Biochemist: The target is UPF0166 protein aq_450 from Aquifex aeolicus: MRVVKKKLLRIFTSEDESFEGKPFYKYLLERAKERGLEGATVFRAIAGYGKTKEIRKHKLFQLRSSLPVVVEIIDEEEKIKRFLEEIKGKHNGLITLEDVEVIYL

The starting nanobody, numbered sequentially along its chain, is: EVQLVESGGGVVQPGGSLRLSCAASGFTVSSRWMYWYRQAAGIERELIASILLDGSTDYVKSVKGRFTISRDNSENTMYLQMNSLRAEDTGLYYCATRTGSGFWGPAYYHWGQGTLVTVSS

The predicted pose of the binder on its target:
Amino acid sequence: MRVVKKKLLRIFTSEDESFEGKPFYKYLLERAKERGLEGATVFRAIAGYGKTKEIRKHKLFQLRSSLPVVVEIIDEEEKIKRFLEEIKGKHNGLITLEDVEVIYL
Amino acid sequence: EVQLVESGGGVVQPGGSLRLSCAASGFTVSSRWMYWYRQAAGIERELIASILLDGSTDYVKSVKGRFTISRDNSENTMYLQMNSLRAEDTGLYYCATRTGSGFWGPAYYHWGQGTLVTVSS
Repeated sequence: MRVVKKKLLRIFTSEDESFEGKPFYKYLLERAKERGLEGATVFRAIAGYGKTKEIRKHKLFQLRSSLPVVVEIIDEEEKIKRFLEEIKGKHNGLITLEDVEVIYL
Repeated sequence: EVQLVESGGGVVQPGGSLRLSCAASGFTVSSRWMYWYRQAAGIERELIASILLDGSTDYVKSVKGRFTISRDNSENTMYLQMNSLRAEDTGLYYCATRTGSGFWGPAYYHWGQGTLVTVSS
């Protein structure tokens, strides 16, 4: 078993947040790929609320509302820092950085 | 500066039709999700229709099949075609867009002034 320390970057956005006419989560995926980050994963929430205190959720027969989206990237700290610098000023939402251990079995 | 101006409201009889317009400035209507809301007297403003970046649309059950949202990029305008109008459709109609997610970050809502739709016999 091999254990490697890395950073987990989480960028909290939404389905309707946009940058240059595309969804912000799509911009983040494309940019991460262009910059050679090891990978990125987009998660769409089932429900959520935040600073507006308005609960938003998907309803099968109701109007589709913009749901929370989280983009996760796990990579070396220096790559994560460079990526953060590039997106500086493009996002006003929550960004978190965590220490994680990557386990190779 | 983002601005939205609604127009096209009026008085109609039940079963009638109206077409509402939302003229946008300060952004391109195709560059954001856009919304129609309505507000009846004494009730909170409710979301009734949306149009997404890819042009796909969605509606609440009470208007689905009767209302159609669309946009015209050359006029930078969003529309709401309202058919088979009912008394319960009476209210002030707003177009809107939002910047920011509103979850862990801020949301900035941009509203028009509203246009009044009255459905009465």

Structural biologist: Every structure and every effect on binding here comes from computation rather than measurement.

Biochemist: Does G105N, in CDR3, loosen the binder's hold on the target?

Structural biologist: No, the predicted hold is about the same. Asparagine adds an amide and restricts the backbone more than glycine does, but neither version can be placed reliably on the target. The starting design remains our reference, the best so far.

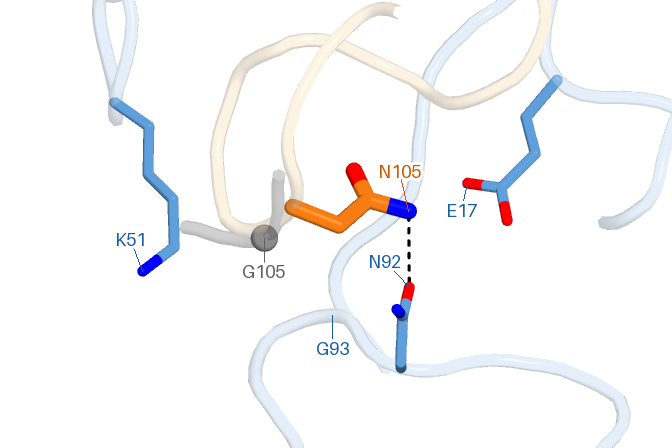
G105N near target E17, K51, N92 and G93, with the old side chain gray, the new one orange and target residues blue. Only one of the repeated predictions is pictured each time, with dashes for its possible hydrogen bonds; the text follows the consensus of the predictions, so the two can differ.

Biochemist: Tell me whether W33F/R98S/G105N gains or loses affinity.

Structural biologist: It loses predicted affinity, so the reference stays. Alongside the asparagine, it shrinks a CDR1 aromatic and removes a positive charge from CDR3. Without a trustworthy pose, contacts cannot explain the loss.

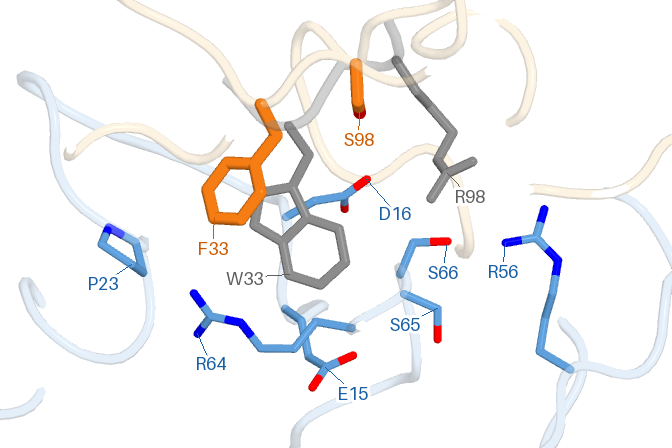
W33F and R98S with target E15, D16, R56 and R64.

Biochemist: Would L52K/L53F/G105N bind more weakly than the reference, or more strongly?

Structural biologist: Probably neither; the predictions are roughly equal. Two CDR2 leucines give way to a cation and an aromatic ring, but the docking stays uncertain and nothing is kept.

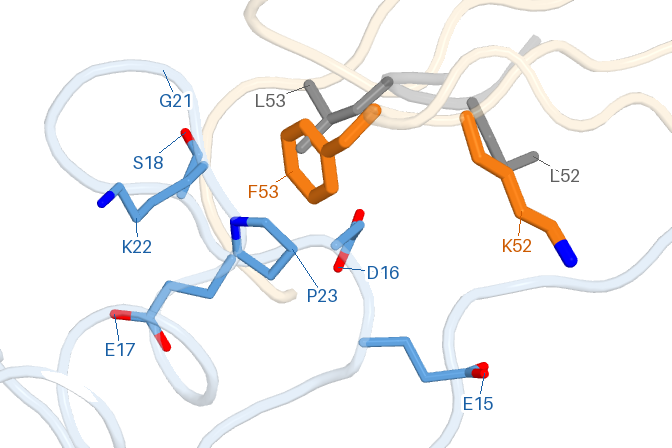
L52K and L53F with target E15, D16, S18, K22 and P23.

Biochemist: If the binder carried S31Q/S50D/G102E, would binding get stronger?

Structural biologist: No, it is predicted to weaken, and the variant is dropped. CDR1 gains a longer polar side chain, and CDR2 and CDR3 each gain an acid. There is still no dependable pose to interpret.

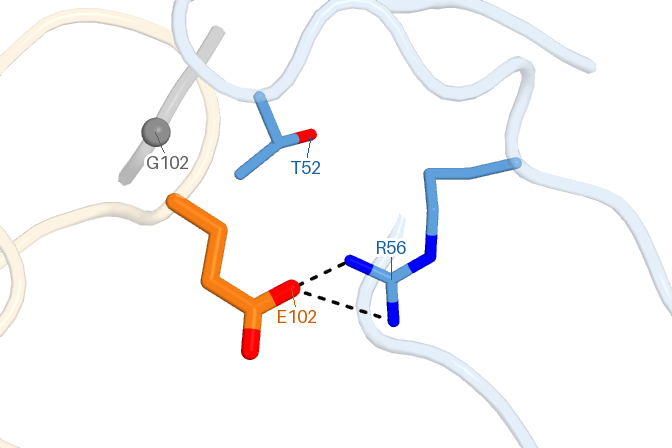
G102E with target T52 and R56.

Biochemist: Up, down or flat: how does F103W/G105N/P106D affect binding?

Structural biologist: Up, by prediction, and this becomes the reference. With these CDR3 mutations a credible pose appears. Binder W103 rests against target G48 and P68, while binder N105 finds no consistent partner. Binder D106 forms a salt bridge with target R56, though it also lies near the like-charged target E54. The larger ring and the ion pair may anchor the loop, but neither is tested alone here.

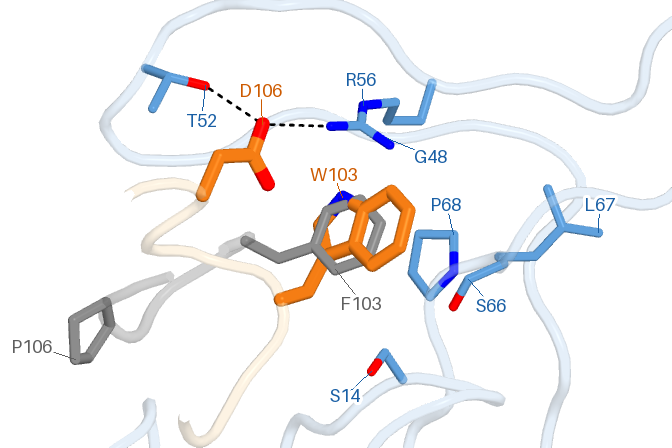
F103W and P106D with target G48, R56 and P68.

Biochemist: Does S31D/L52R/G102P reduce the hold of that new reference?

Structural biologist: No, the modelled hold is much the same, so the reference stands. Binder residue 31 trades a backbone hydrogen bond to target S18 for packing on G21, and binder residue 52 moves from target R64 to L63. The proline lies against target E17, to which glycine donated or accepted a backbone hydrogen bond, and bonds instead to the backbone of target G93. The whole pose shifts, and binder D58 and S101 lose hydrogen bonds, so gains and losses may cancel.

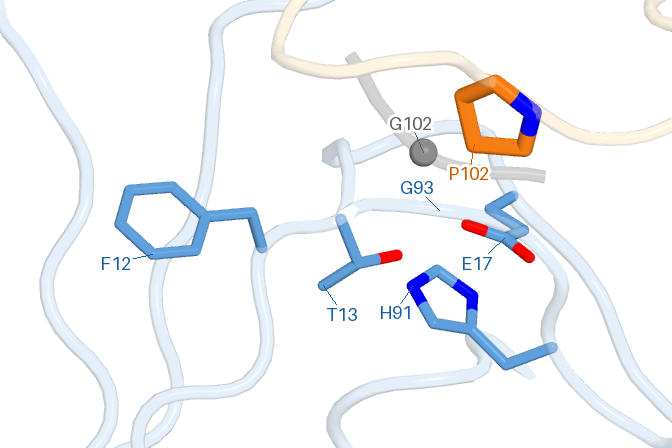
G102P with target T13, E17 and G93.

Biochemist: Does S31D/S50V/A107G gain or lose affinity?

Structural biologist: It gains predicted affinity and becomes the reference. In CDR2, serine's hydrogen bond to the backbone of target R64 gives way to valine packing against target L63. Binder D31 keeps the backbone bond to target S18, and G107 in CDR3 only grazes target T52 and R56. Matching valine with leucine is a plausible hydrophobic gain, although no variant isolates it.

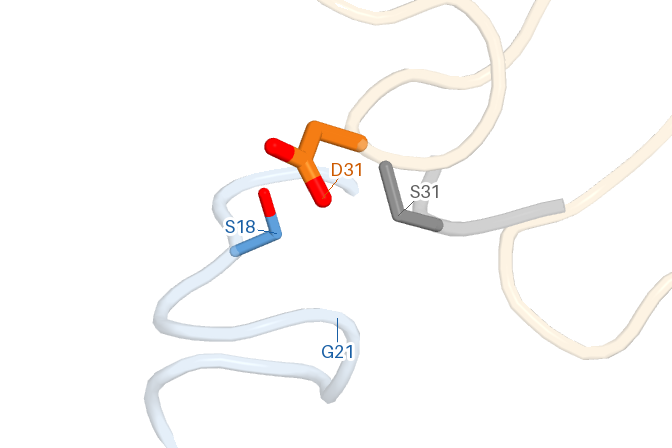
S31D with target S18 and G21.

Biochemist: Would D31S/N105G/G107R be weaker or stronger than the reference?

Structural biologist: Roughly equal in the prediction, so it is not kept. Binder S31 sits against target G21, and glycine at binder position 105 gives up packing on target E17. Binder R107 makes a salt bridge with target E54 but also approaches target R56. With opposite charges on this patch, attraction to one may be paid for by repulsion from the other.

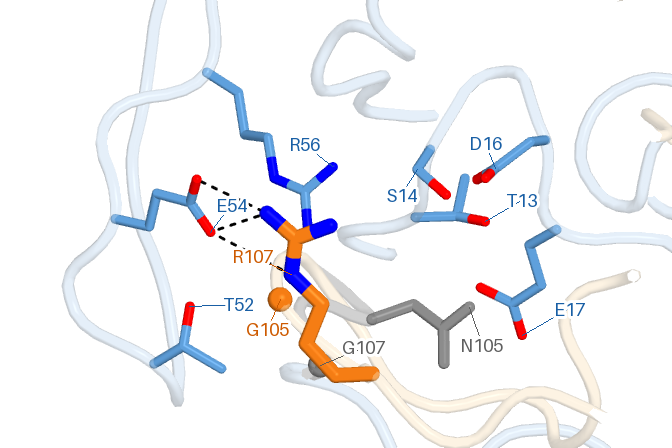
G107R and N105G with target E17, T52, E54 and R56.

Biochemist: With W103F alone, would binding get stronger?

Structural biologist: No, computed binding stays about the same, and tryptophan is retained. It packs against target L94 and shares a backbone hydrogen bond with it, whereas phenylalanine settles on target G48, Y49 and P68. Either aromatic seems able to find a useful surface, which cautions against crediting tryptophan alone for the earlier gain.

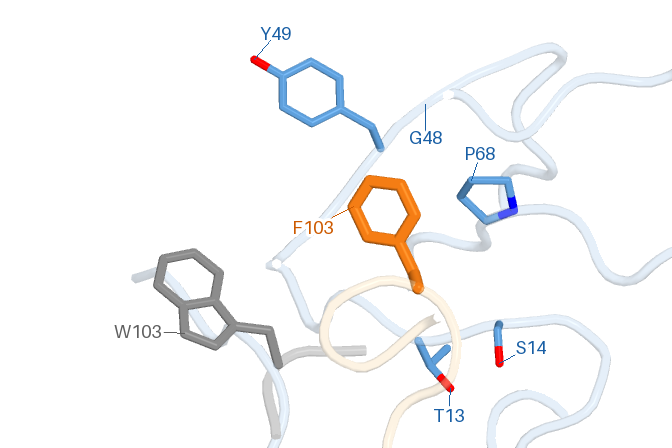
W103F with target G48, Y49 and P68, the old binder laid onto the new pose.

Biochemist: Up, down or flat for L52N/R98T/Y108N?

Structural biologist: Predicted binding goes down, and the reference stays. Threonine at binder position 98 still touches target D16 but cannot replace arginine's salt bridge to it. Binder Y108 lay against target T52 and binder L52 brushed target R64, while neither asparagine makes a lasting contact. The lost ion pair is a reasonable suspect, but lost packing could matter too.

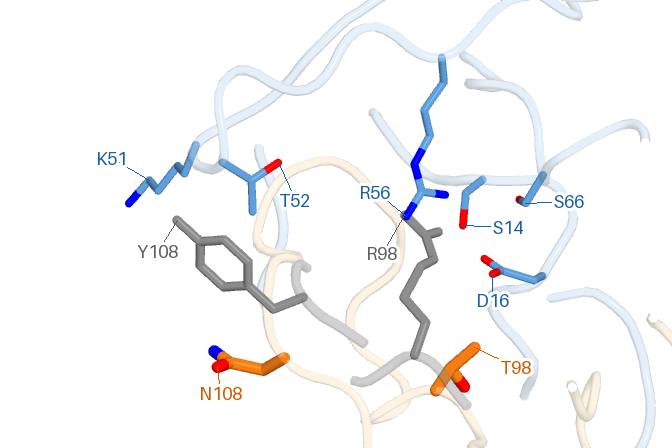
R98T and Y108N with target D16, T52 and R56.

Biochemist: Does W33F by itself weaken the hold?

Structural biologist: Yes, the predicted hold is reduced, so tryptophan stays. This CDR1 residue spans two target loops, touching E15 and D16 on one and R64, S65 and S66 on the other. Phenylalanine no longer reaches target R64 or S65, and binder R98 switches its salt bridge from target D16 to E54. The broader indole probably fills this space better and may help position its neighbors.

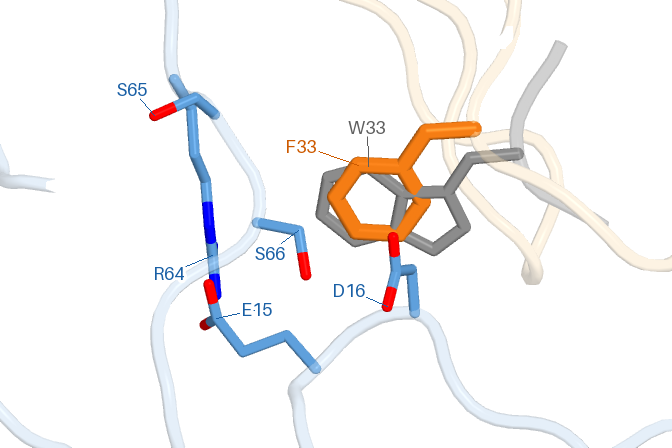
W33F with target E15, D16, R64, S65 and S66.

Biochemist: Tell me whether D58L/S101L/G107L gains or loses affinity.

Structural biologist: It loses a great deal of predicted affinity and is discarded. In the reference, D58 in CDR2 lies against target L63 and hydrogen-bonds to the backbone of target R64, while binder S101 and G107 skim polar target residues. With three leucines there is no longer a reliable pose. Greasy bulk may suit these polar surroundings poorly, but the blame cannot be divided.

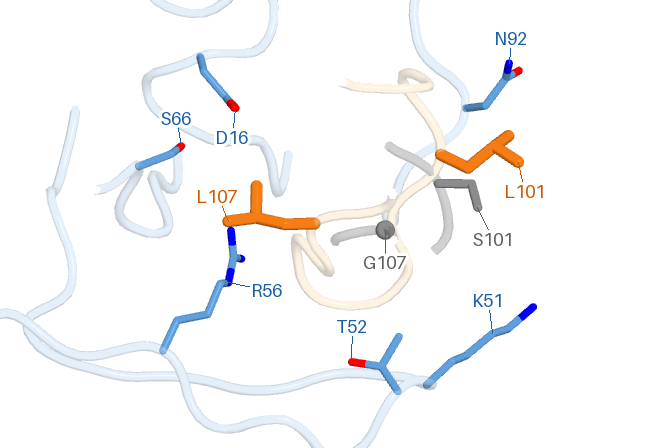
G107L and S101L with target K51, T52, R56 and N92.

Biochemist: If the only mutation were G102P, would binding strengthen?

Structural biologist: Yes, it is predicted to strengthen, giving a new reference. Glycine only brushed target N92, G93 and L94. Proline packs against target T13, on a strand, and makes a backbone-to-backbone hydrogen bond with target L94, necessarily through its own carbonyl. Its ring may also steady CDR3. The same mutation brought no net gain beside L52R in an earlier background, so its benefit seems to depend on context.

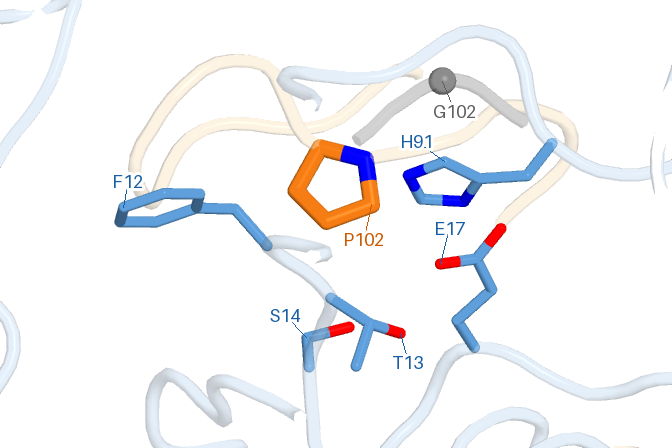
G102P with target F12, T13 and S14, the old binder laid onto the new pose.

Biochemist: Up, down or flat: what does T99S do?

Structural biologist: Flat, in the prediction, and the reference is unchanged. Neither side chain at this CDR3 position consistently touches the target. Some contacts rearrange elsewhere, but the missing methyl group appears to matter little.

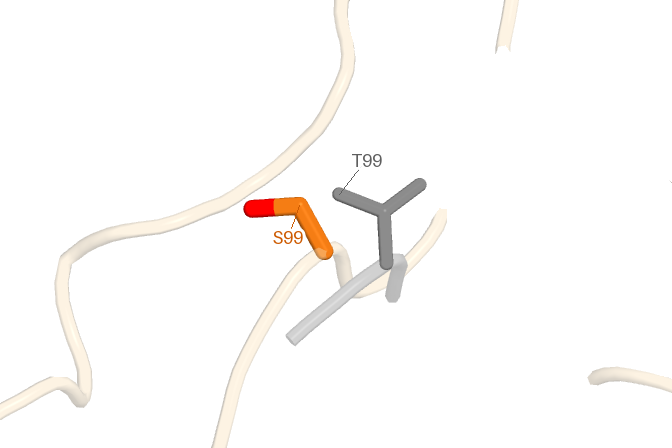
T99S, with no target residue close enough to be drawn.

Biochemist: Does S101T/P102Q/W104V reduce the binder's hold?

Structural biologist: Yes, the predicted hold falls sharply, and the variant is rejected. Binder S101 hydrogen-bonded to target E17, H91 and N92, whereas threonine makes just a backbone bond with target G93. Glutamine replaces proline's packing and backbone bond with glancing contacts. Valine keeps tryptophan's contact with target F12 but loses L94, picking up P68 and a backbone bond to G50. Together they probably disrupt a closely fitted stretch of CDR3.

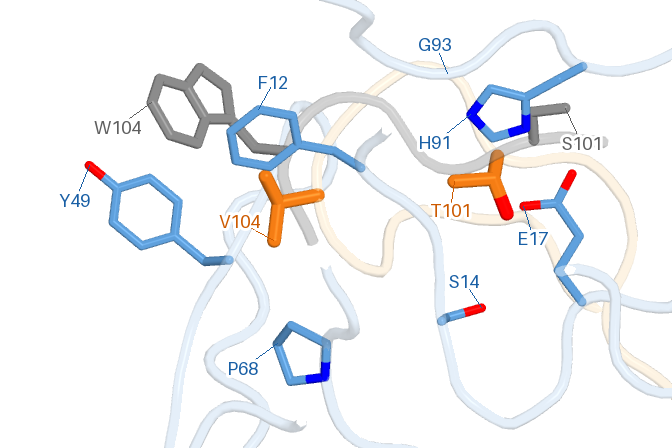
S101T and W104V with target F12, E17, P68, H91 and G93.

Biochemist: Which design is best overall?

Structural biologist: The one carrying S31D/S50V/G102P/F103W/G105N/P106D/A107G. It is predicted to bind far better than the start, with moderate confidence in the modelled interface. Its sequence is: EVQLVESGGGVVQPGGSLRLSCAASGFTVSDRWMYWYRQAAGIERELIAVILLDGSTDYVKSVKGRFTISRDNSENTMYLQMNSLRAEDTGLYYCATRTGSPWWNDGYYHWGQGTLVTVSS

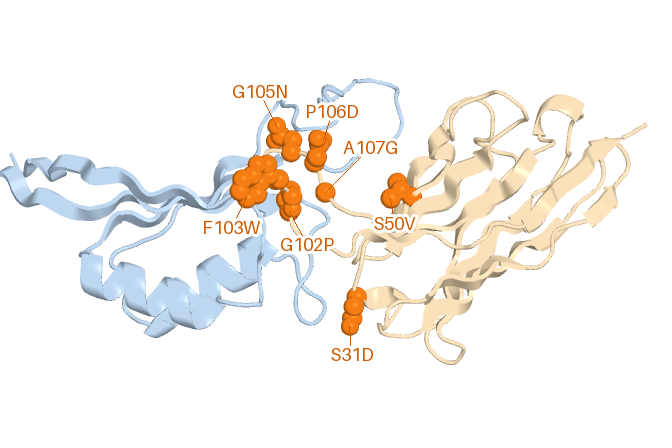
The final complex, with the target pale blue, the binder pale orange and side chains that differ from the start as orange spheres.

Biochemist: What does this target want from a binder?

Structural biologist: The predictions favor a closely fitted CDR3. Small, polar S101 bonds to target E17, H91 and N92, and P102 meets target T13 and L94. Binder position 103 accepts either aromatic tried, while binder W104 covers target F12 and L94. Binder N105 and D106 hydrogen-bond along the target loop from Y49 to T52.

Around target D16, they favor the binder's broad W33 ring, a positive R98, and hydrogen bonds from its Y35 and Y109. Target L63 takes hydrophobic packing from binder L47 and V50, with binder D58 bonding to the adjacent backbone.

They argue against shrinking binder W33, and against the combinations that put leucines at 58, 101 and 107, replace 101, 102 and 104, or remove R98. Only W33 and P102 have their advantage shown by single mutations; the other preferences are inferred from grouped changes and modelled contacts.